Q: The target is a histidine phosphatase family protein from Chitinophaga, possibly just one domain of it, and the binder is a 71-residue minibinder.

Target: MRLYPVLCVFVLLAACKPKPPQRQPVPVSEDTTFLTGTFYVVRHAERFPGADTCLTPEGFKRAGFLYERLKNAHLDKIYLTPYLRSIQTADSLRIKLHLDTCFYKADTTGESLIYEITRHGDWGKRLLIIGHSNTLVPLLHSLRARPHMAALGEHEYDWLFIVRKTSAGSSLTEDCYP

Starting binder: QIDELTPPERYLFRFISRRTGALIAAGKASPAQIELYRSAQAVEAGRRGAVERFLEILKRFFAANPDDDFD

A: Every structure and effect here comes from comparing computed models of the interface, not from measurement.

Q: Binder L12, in helix 1, rests against target E111, I114 and Y115. What does L12P do?

A: Predicted binding is far weaker, and the binder has no reliable placement. Proline lacks a backbone NH and probably distorts the helix. The starting design remains the running best.

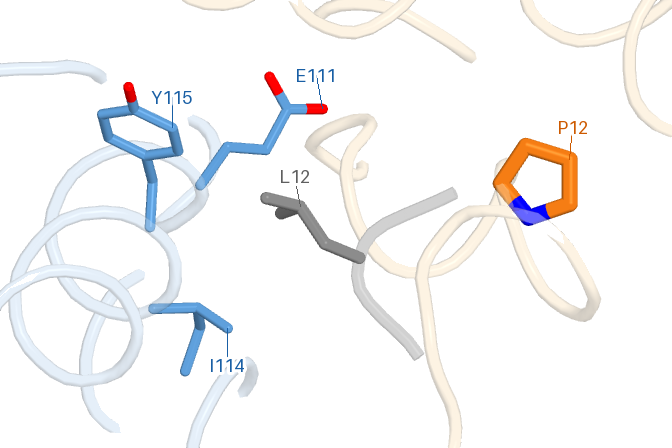
Binder L12P overlaid on the earlier pose near target E111, I114 and Y115, with the old side chain gray, the new one orange and the target blue. Throughout, dashed lines are the polar contacts of just the one model drawn; the text follows the consensus of the predictions, so the two can differ.

Q: What about L12F, at that same leucine?

A: Computed binding goes down, again without a trustworthy pose, so it is dropped. Phenylalanine suits a helix better than proline, but its ring may fit poorly in leucine's place.

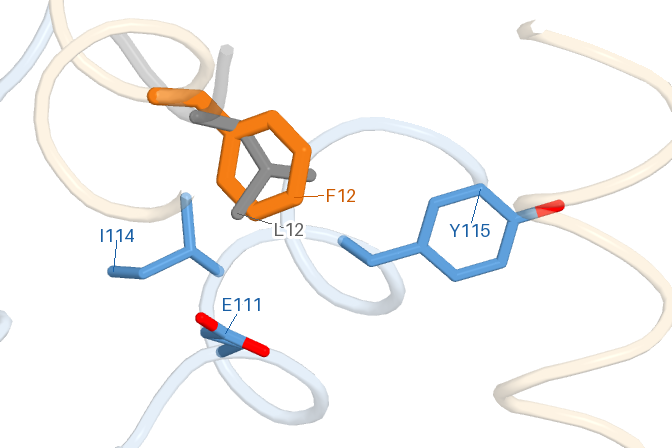
L12F overlaid on the earlier pose near target E111, I114 and Y115.

Q: Binder Y11 touches target E30, T32, F34 and I114 and hydrogen-bonds to S142 and R144. In the binder's tail, F70 lies against target A106, D107, H132 and T135. What happens with Y11F and F70P?

A: The pair is expected to enhance affinity and becomes the running best. F11 gives up the hydrogen bonds and nestles against target F34, L35 and I114, a greasy patch. P70 meets target Y83, A106 and H132, keeps a backbone bond to R85, and may stiffen the tail. Either could be responsible.

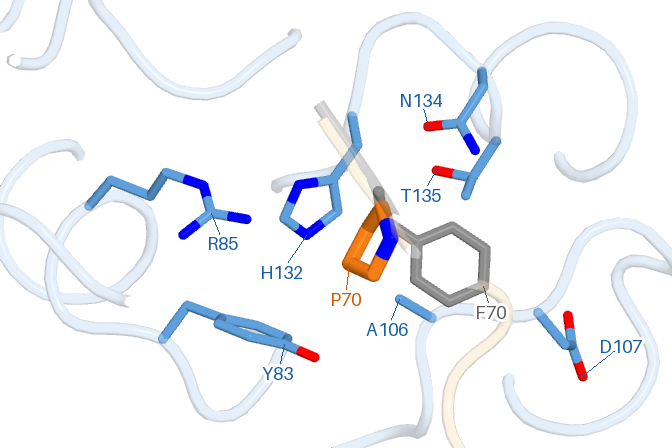
F70P among target Y83, R85, A106 and H132.

Q: Binder L12 now touches target Y115 and T118, F15 touches E111, and P70 sits as just described. How do L12N, F15W and P70K fare?

A: Predicted binding is weaker, and none is kept. N12 and W15 retain the same neighbors, while K70 leaves proline's site for target N134. Losing that fit, or putting polar asparagine against a tyrosine ring, could explain it.

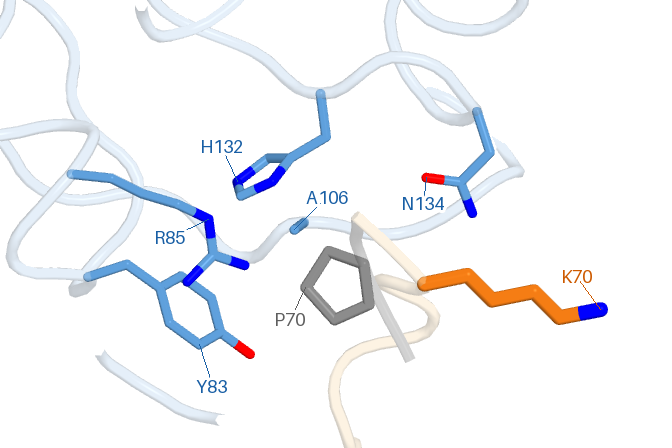
P70K with target Y83, R85, A106, H132 and N134.

Q: Binder Q33, in helix 2, has no lasting contact with the target. What does Q33R do?

A: Computed binding goes up sharply, making this the running best. R33 forms a salt bridge with target E111, while binder R19 trades its own bridge there for a hydrogen bond to the target's T109 backbone. The long, positive side chain probably lets helix 2 reach the acid.

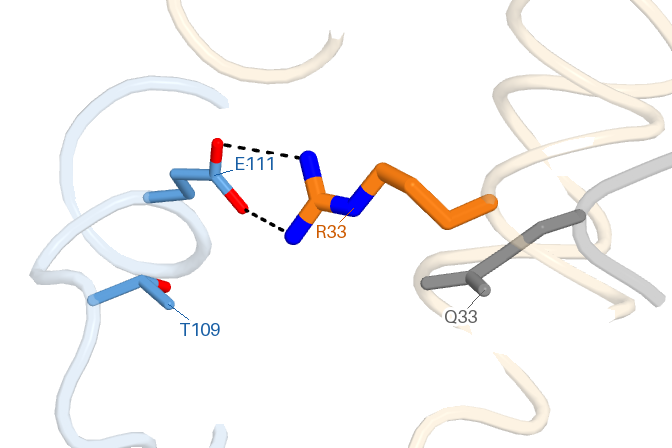
Q33R beside target T109 and E111.

Q: Binder R19 touches target T109 and E111, and D69's backbone bonds to N134. Binder D71 forms a salt bridge with target R43 and hydrogen bonds around H44 and S133. What about R19D, D69P and D71Q?

A: They are predicted to impair binding and are discarded. The pose shifts and D19 loses contact. P69 keeps its backbone bond, and Q71 loses the salt bridge but bonds through its backbone to target R43, H44 and N134. An acid near E111 is one plausible cause.

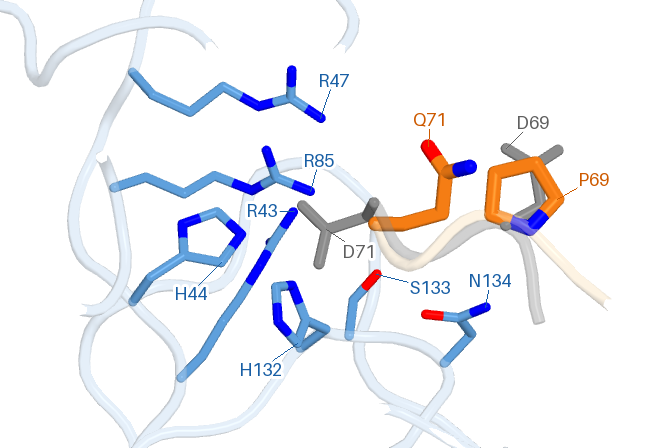
D71Q and D69P near target R43, H44, S133 and N134.

Q: Binder P8 touches target F34, L58 touches Y115, D68 bonds to A106 and T108, and D69 to N134. What follows from P8S, L58D, D68E and D69N?

A: Predicted binding is much weaker, so the running best stands. The pose moves, yet all four keep their partners, leaving the contacts uninformative. Placing charged D58 against the target's Y115 ring may be costly.

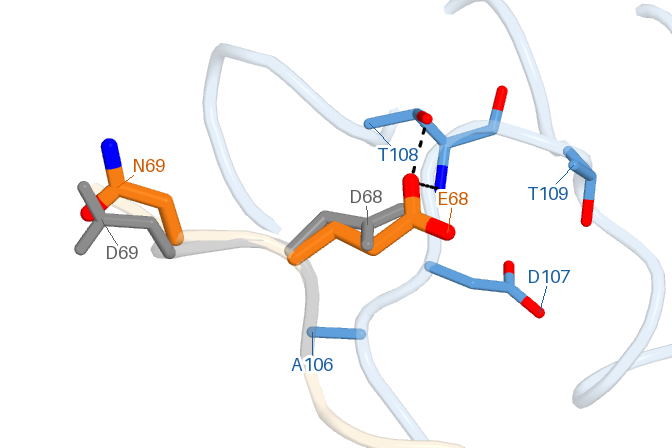
D68E and D69N near target A106, D107 and T108.

Q: Binder R10 makes no stable contact, F62 lies against target E111, S112 and Y115, N65 grazes K105 and D107, and D69 bonds to N134. How do R10Q, F62L, N65Q and D69S do?

A: This mutant is expected to reduce affinity greatly and is set aside. Q10 stays unengaged, L62 loses target S112, and Q65 bonds to K105. S69 reaches target H132, while binder P70 leaves its site. Both the smaller residue at 62 and the rearranged tail are suspects.

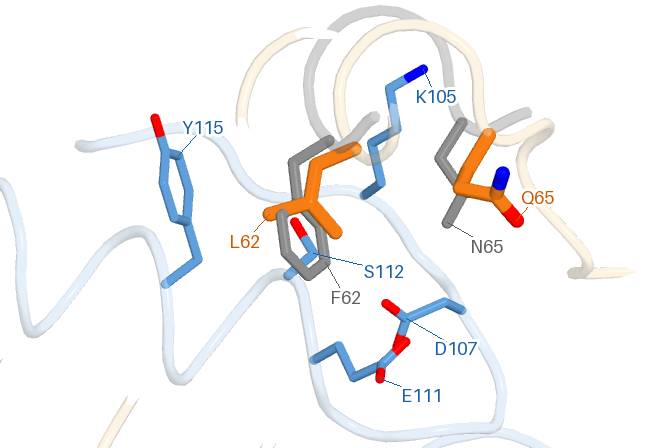
F62L and N65Q with target K105, D107, E111, S112 and Y115.

Q: What does R19D do alone, replacing the binder arginine that touches target T109 and E111?

A: Computed binding goes down, and arginine stays. D19 holds no contact: aspartate is short, cannot donate the hydrogen bond, and is probably repelled by E111. This substitution could account for the earlier decline alongside D69P and D71Q.

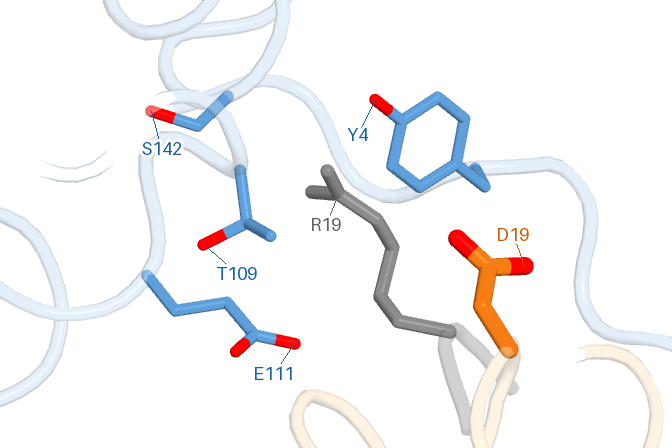
R19D near target T109, E111 and S142.

Q: Binder I16, in helix 1, leans on target E111. What about I16V?

A: It is predicted to impair binding severely, with no dependable pose, and is rejected. One lost methyl group might loosen the interface or the binder's own core, but the contacts do not explain so large an effect.

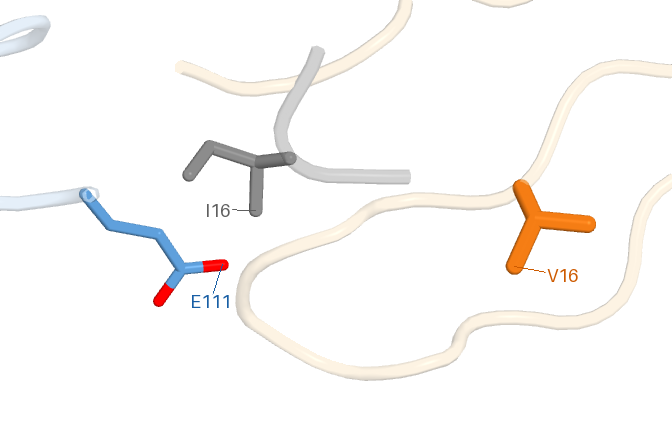
I16V overlaid on the earlier pose beside target E111.

Q: Binder P8 touches target F34, R19 touches T109 and E111, and R33 pairs with E111. What do P8L, R19K and R33N do?

A: Predicted binding is far weaker, so nothing carries forward. In a shifted pose, L8 adds target T118 and K19 adds S142, but N33 only brushes E111. The missing salt bridge is the likeliest cause, given what Q33R did alone.

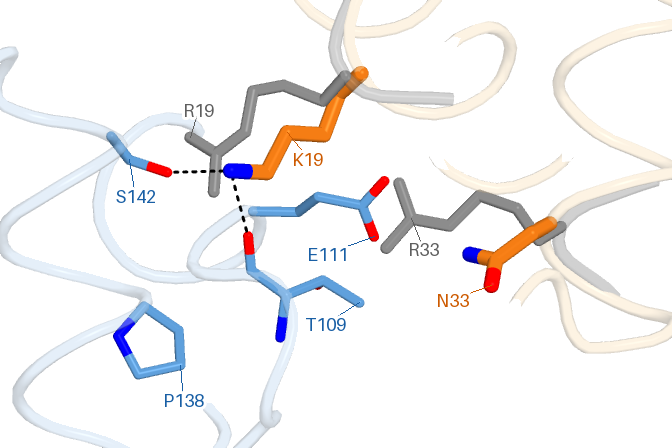
R19K and R33N, with the old binder overlaid on the new pose, near target T109, E111 and S142.

Q: Binder L58 touches target Y115, while D68, D69 and D71 tie the tail to T108, N134 and R43, among others. What about L58Y, D68E, D69G and D71G?

A: Computed binding drops steeply, and the running best is unchanged. The pose shifts and Y58 hydrogen-bonds to target Y115, but positions 68, 69 and 71 all but let go. The glycines may leave the tail too flexible to settle.

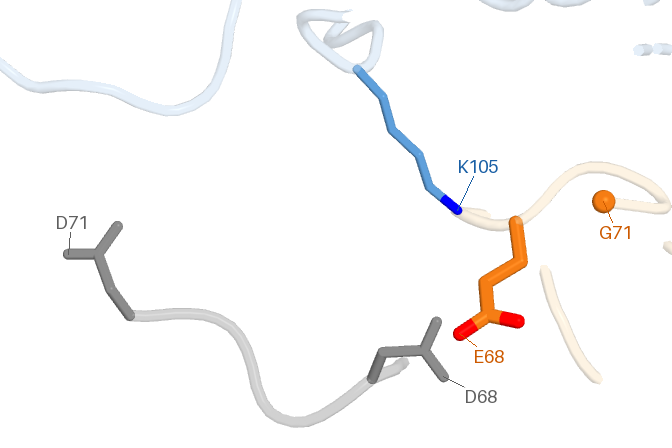
D71G and D68E, with the old binder overlaid on the new pose, near target K105.

Q: In helix 3, binder K59 grazes target Y115 and F61 grazes E111. Binder D71 still pairs with target R43. How do K59E, F61Y and D71Q fare?

A: Predicted binding is stronger, and this is the new running best. E59 and Y61 remain peripheral. Q71 loses the salt bridge but has backbone bonds to target R43, H44 and N134, so an acidic side chain seems dispensable there. Binder R19 regains its bridge to target E111, which may help, though no substitution can be singled out.

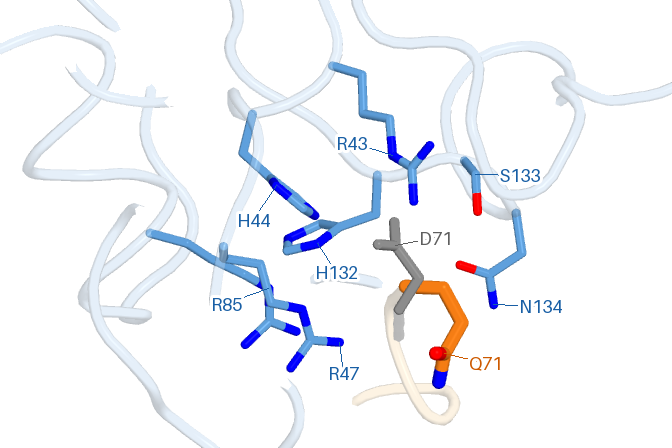
D71Q among target R43, H44, S133 and N134.

Q: Binder T20 and I57 have no persistent target contacts. Binder N65 bonds to target K105 and D107, and D68 to A106, T108 and N134. What about T20S, I57E, N65P and D68E?

A: Together they are expected to enhance affinity, and all four join the running best. S20 and E57 stay off the interface, P65 skims target K105, and E68 simply rests on T108. Binder Y61 and A64 gain backbone bonds to target K105. Proline may pre-shape the loop, but the contacts give no clear explanation.

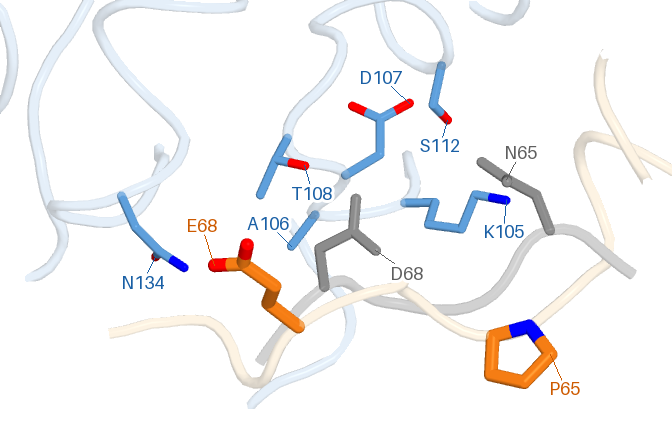
D68E and N65P near target K105, A106, D107 and T108.

Q: Binder R19 engages target T109 and E111, and F62 covers E111, S112 and Y115. What happens with R19D and F62M?

A: Computed binding goes down, and both are dropped. D19 again loses contact, while M62 keeps phenylalanine's neighbors. Since R19D was unfavorable alone, methionine's own effect is unclear.

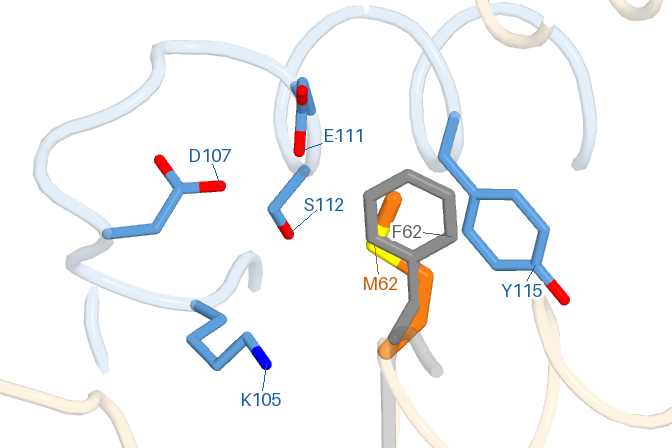
F62M beside target E111, S112 and Y115.

Q: Binder F11 sits among target F34, L35, I114, T118 and W123. Binder L12 touches target Y115 and T118, R19 engages T109 and E111, and E59 grazes Y115. What about F11Y, L12A, R19Q and E59Y?

A: The set is predicted to impair binding and is not adopted. The pose shifts, Y11 loses target T118 and W123, and A12 and Y59 make only glancing contact. Q19 touches target E111 without a salt bridge. Thinner hydrophobic packing and the lost charge may both contribute.

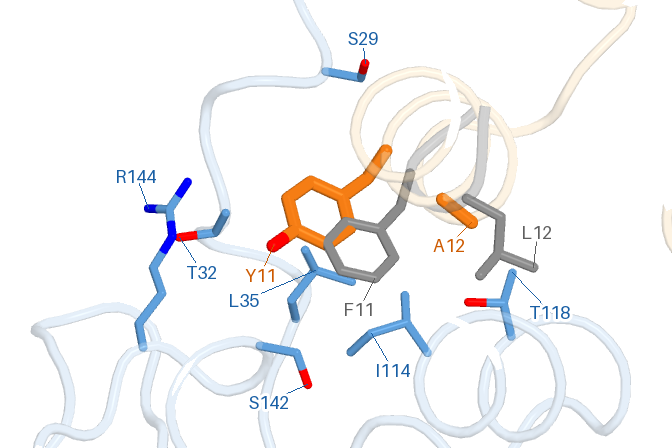
F11Y and L12A, with the old binder overlaid on the new pose, near target L35, I114 and T118.

Q: Binder I16 now grazes target E111, L58 and F62 lie against Y115, and P70 meets Y83, A106 and H132. What do I16S, L58I, F62E and P70H do?

A: Predicted binding is much weaker, and the running best holds. In an altered pose, S16 hydrogen-bonds to target Y115 and I58 still touches it. H70 gains polar contacts but loses target Y83. E62 leaves target Y115 and sits near E116, where like charges probably repel.

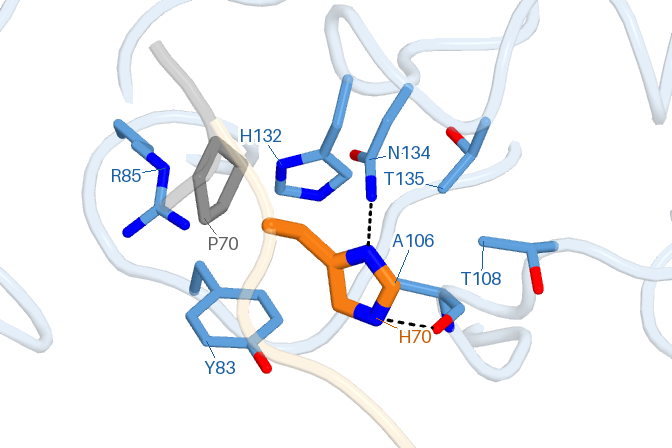
P70H among target Y83, R85, A106, H132 and N134.

Q: Which design is best overall?

A: The one carrying Y11F, T20S, Q33R, I57E, K59E, F61Y, N65P, D68E, F70P and D71Q. Its predicted binding is far stronger than the starting design's, and its interface is modelled with confidence.

Final binder: QIDELTPPERFLFRFISRRSGALIAAGKASPARIELYRSAQAVEAGRRGAVERFLEELERYFAAPPDEDPQ

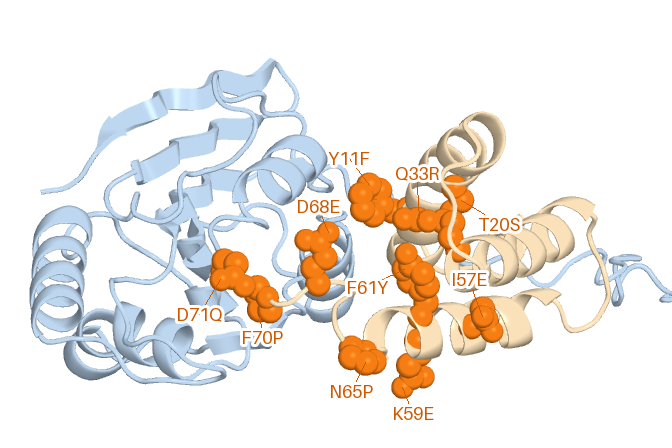
The final complex, with the target pale blue, the binder pale orange and side chains that differ from the start as orange spheres.

Q: What does this target want from a binder?

A: The predictions favor positive charge at target E111, supplied by binder R33 and R19, both supported by single substitutions. They also favor hydrophobic side chains over the target surface from F34 and L35 to I114, Y115 and T118: binder F11, L12, L58 and F62. Of these, only L12 was changed alone. Nearby I16 is best kept as isoleucine.

In the tail, the predictions favor backbone hydrogen bonds to target K105, R85, R43, H44 and N134, with binder P70 against Y83, A106 and H132, although that evidence comes from combined substitutions. They argue against proline or phenylalanine at binder position 12, valine at 16 and aspartate at 19. More tentatively, they disfavor acids at 58 or 62 and glycines in the tail.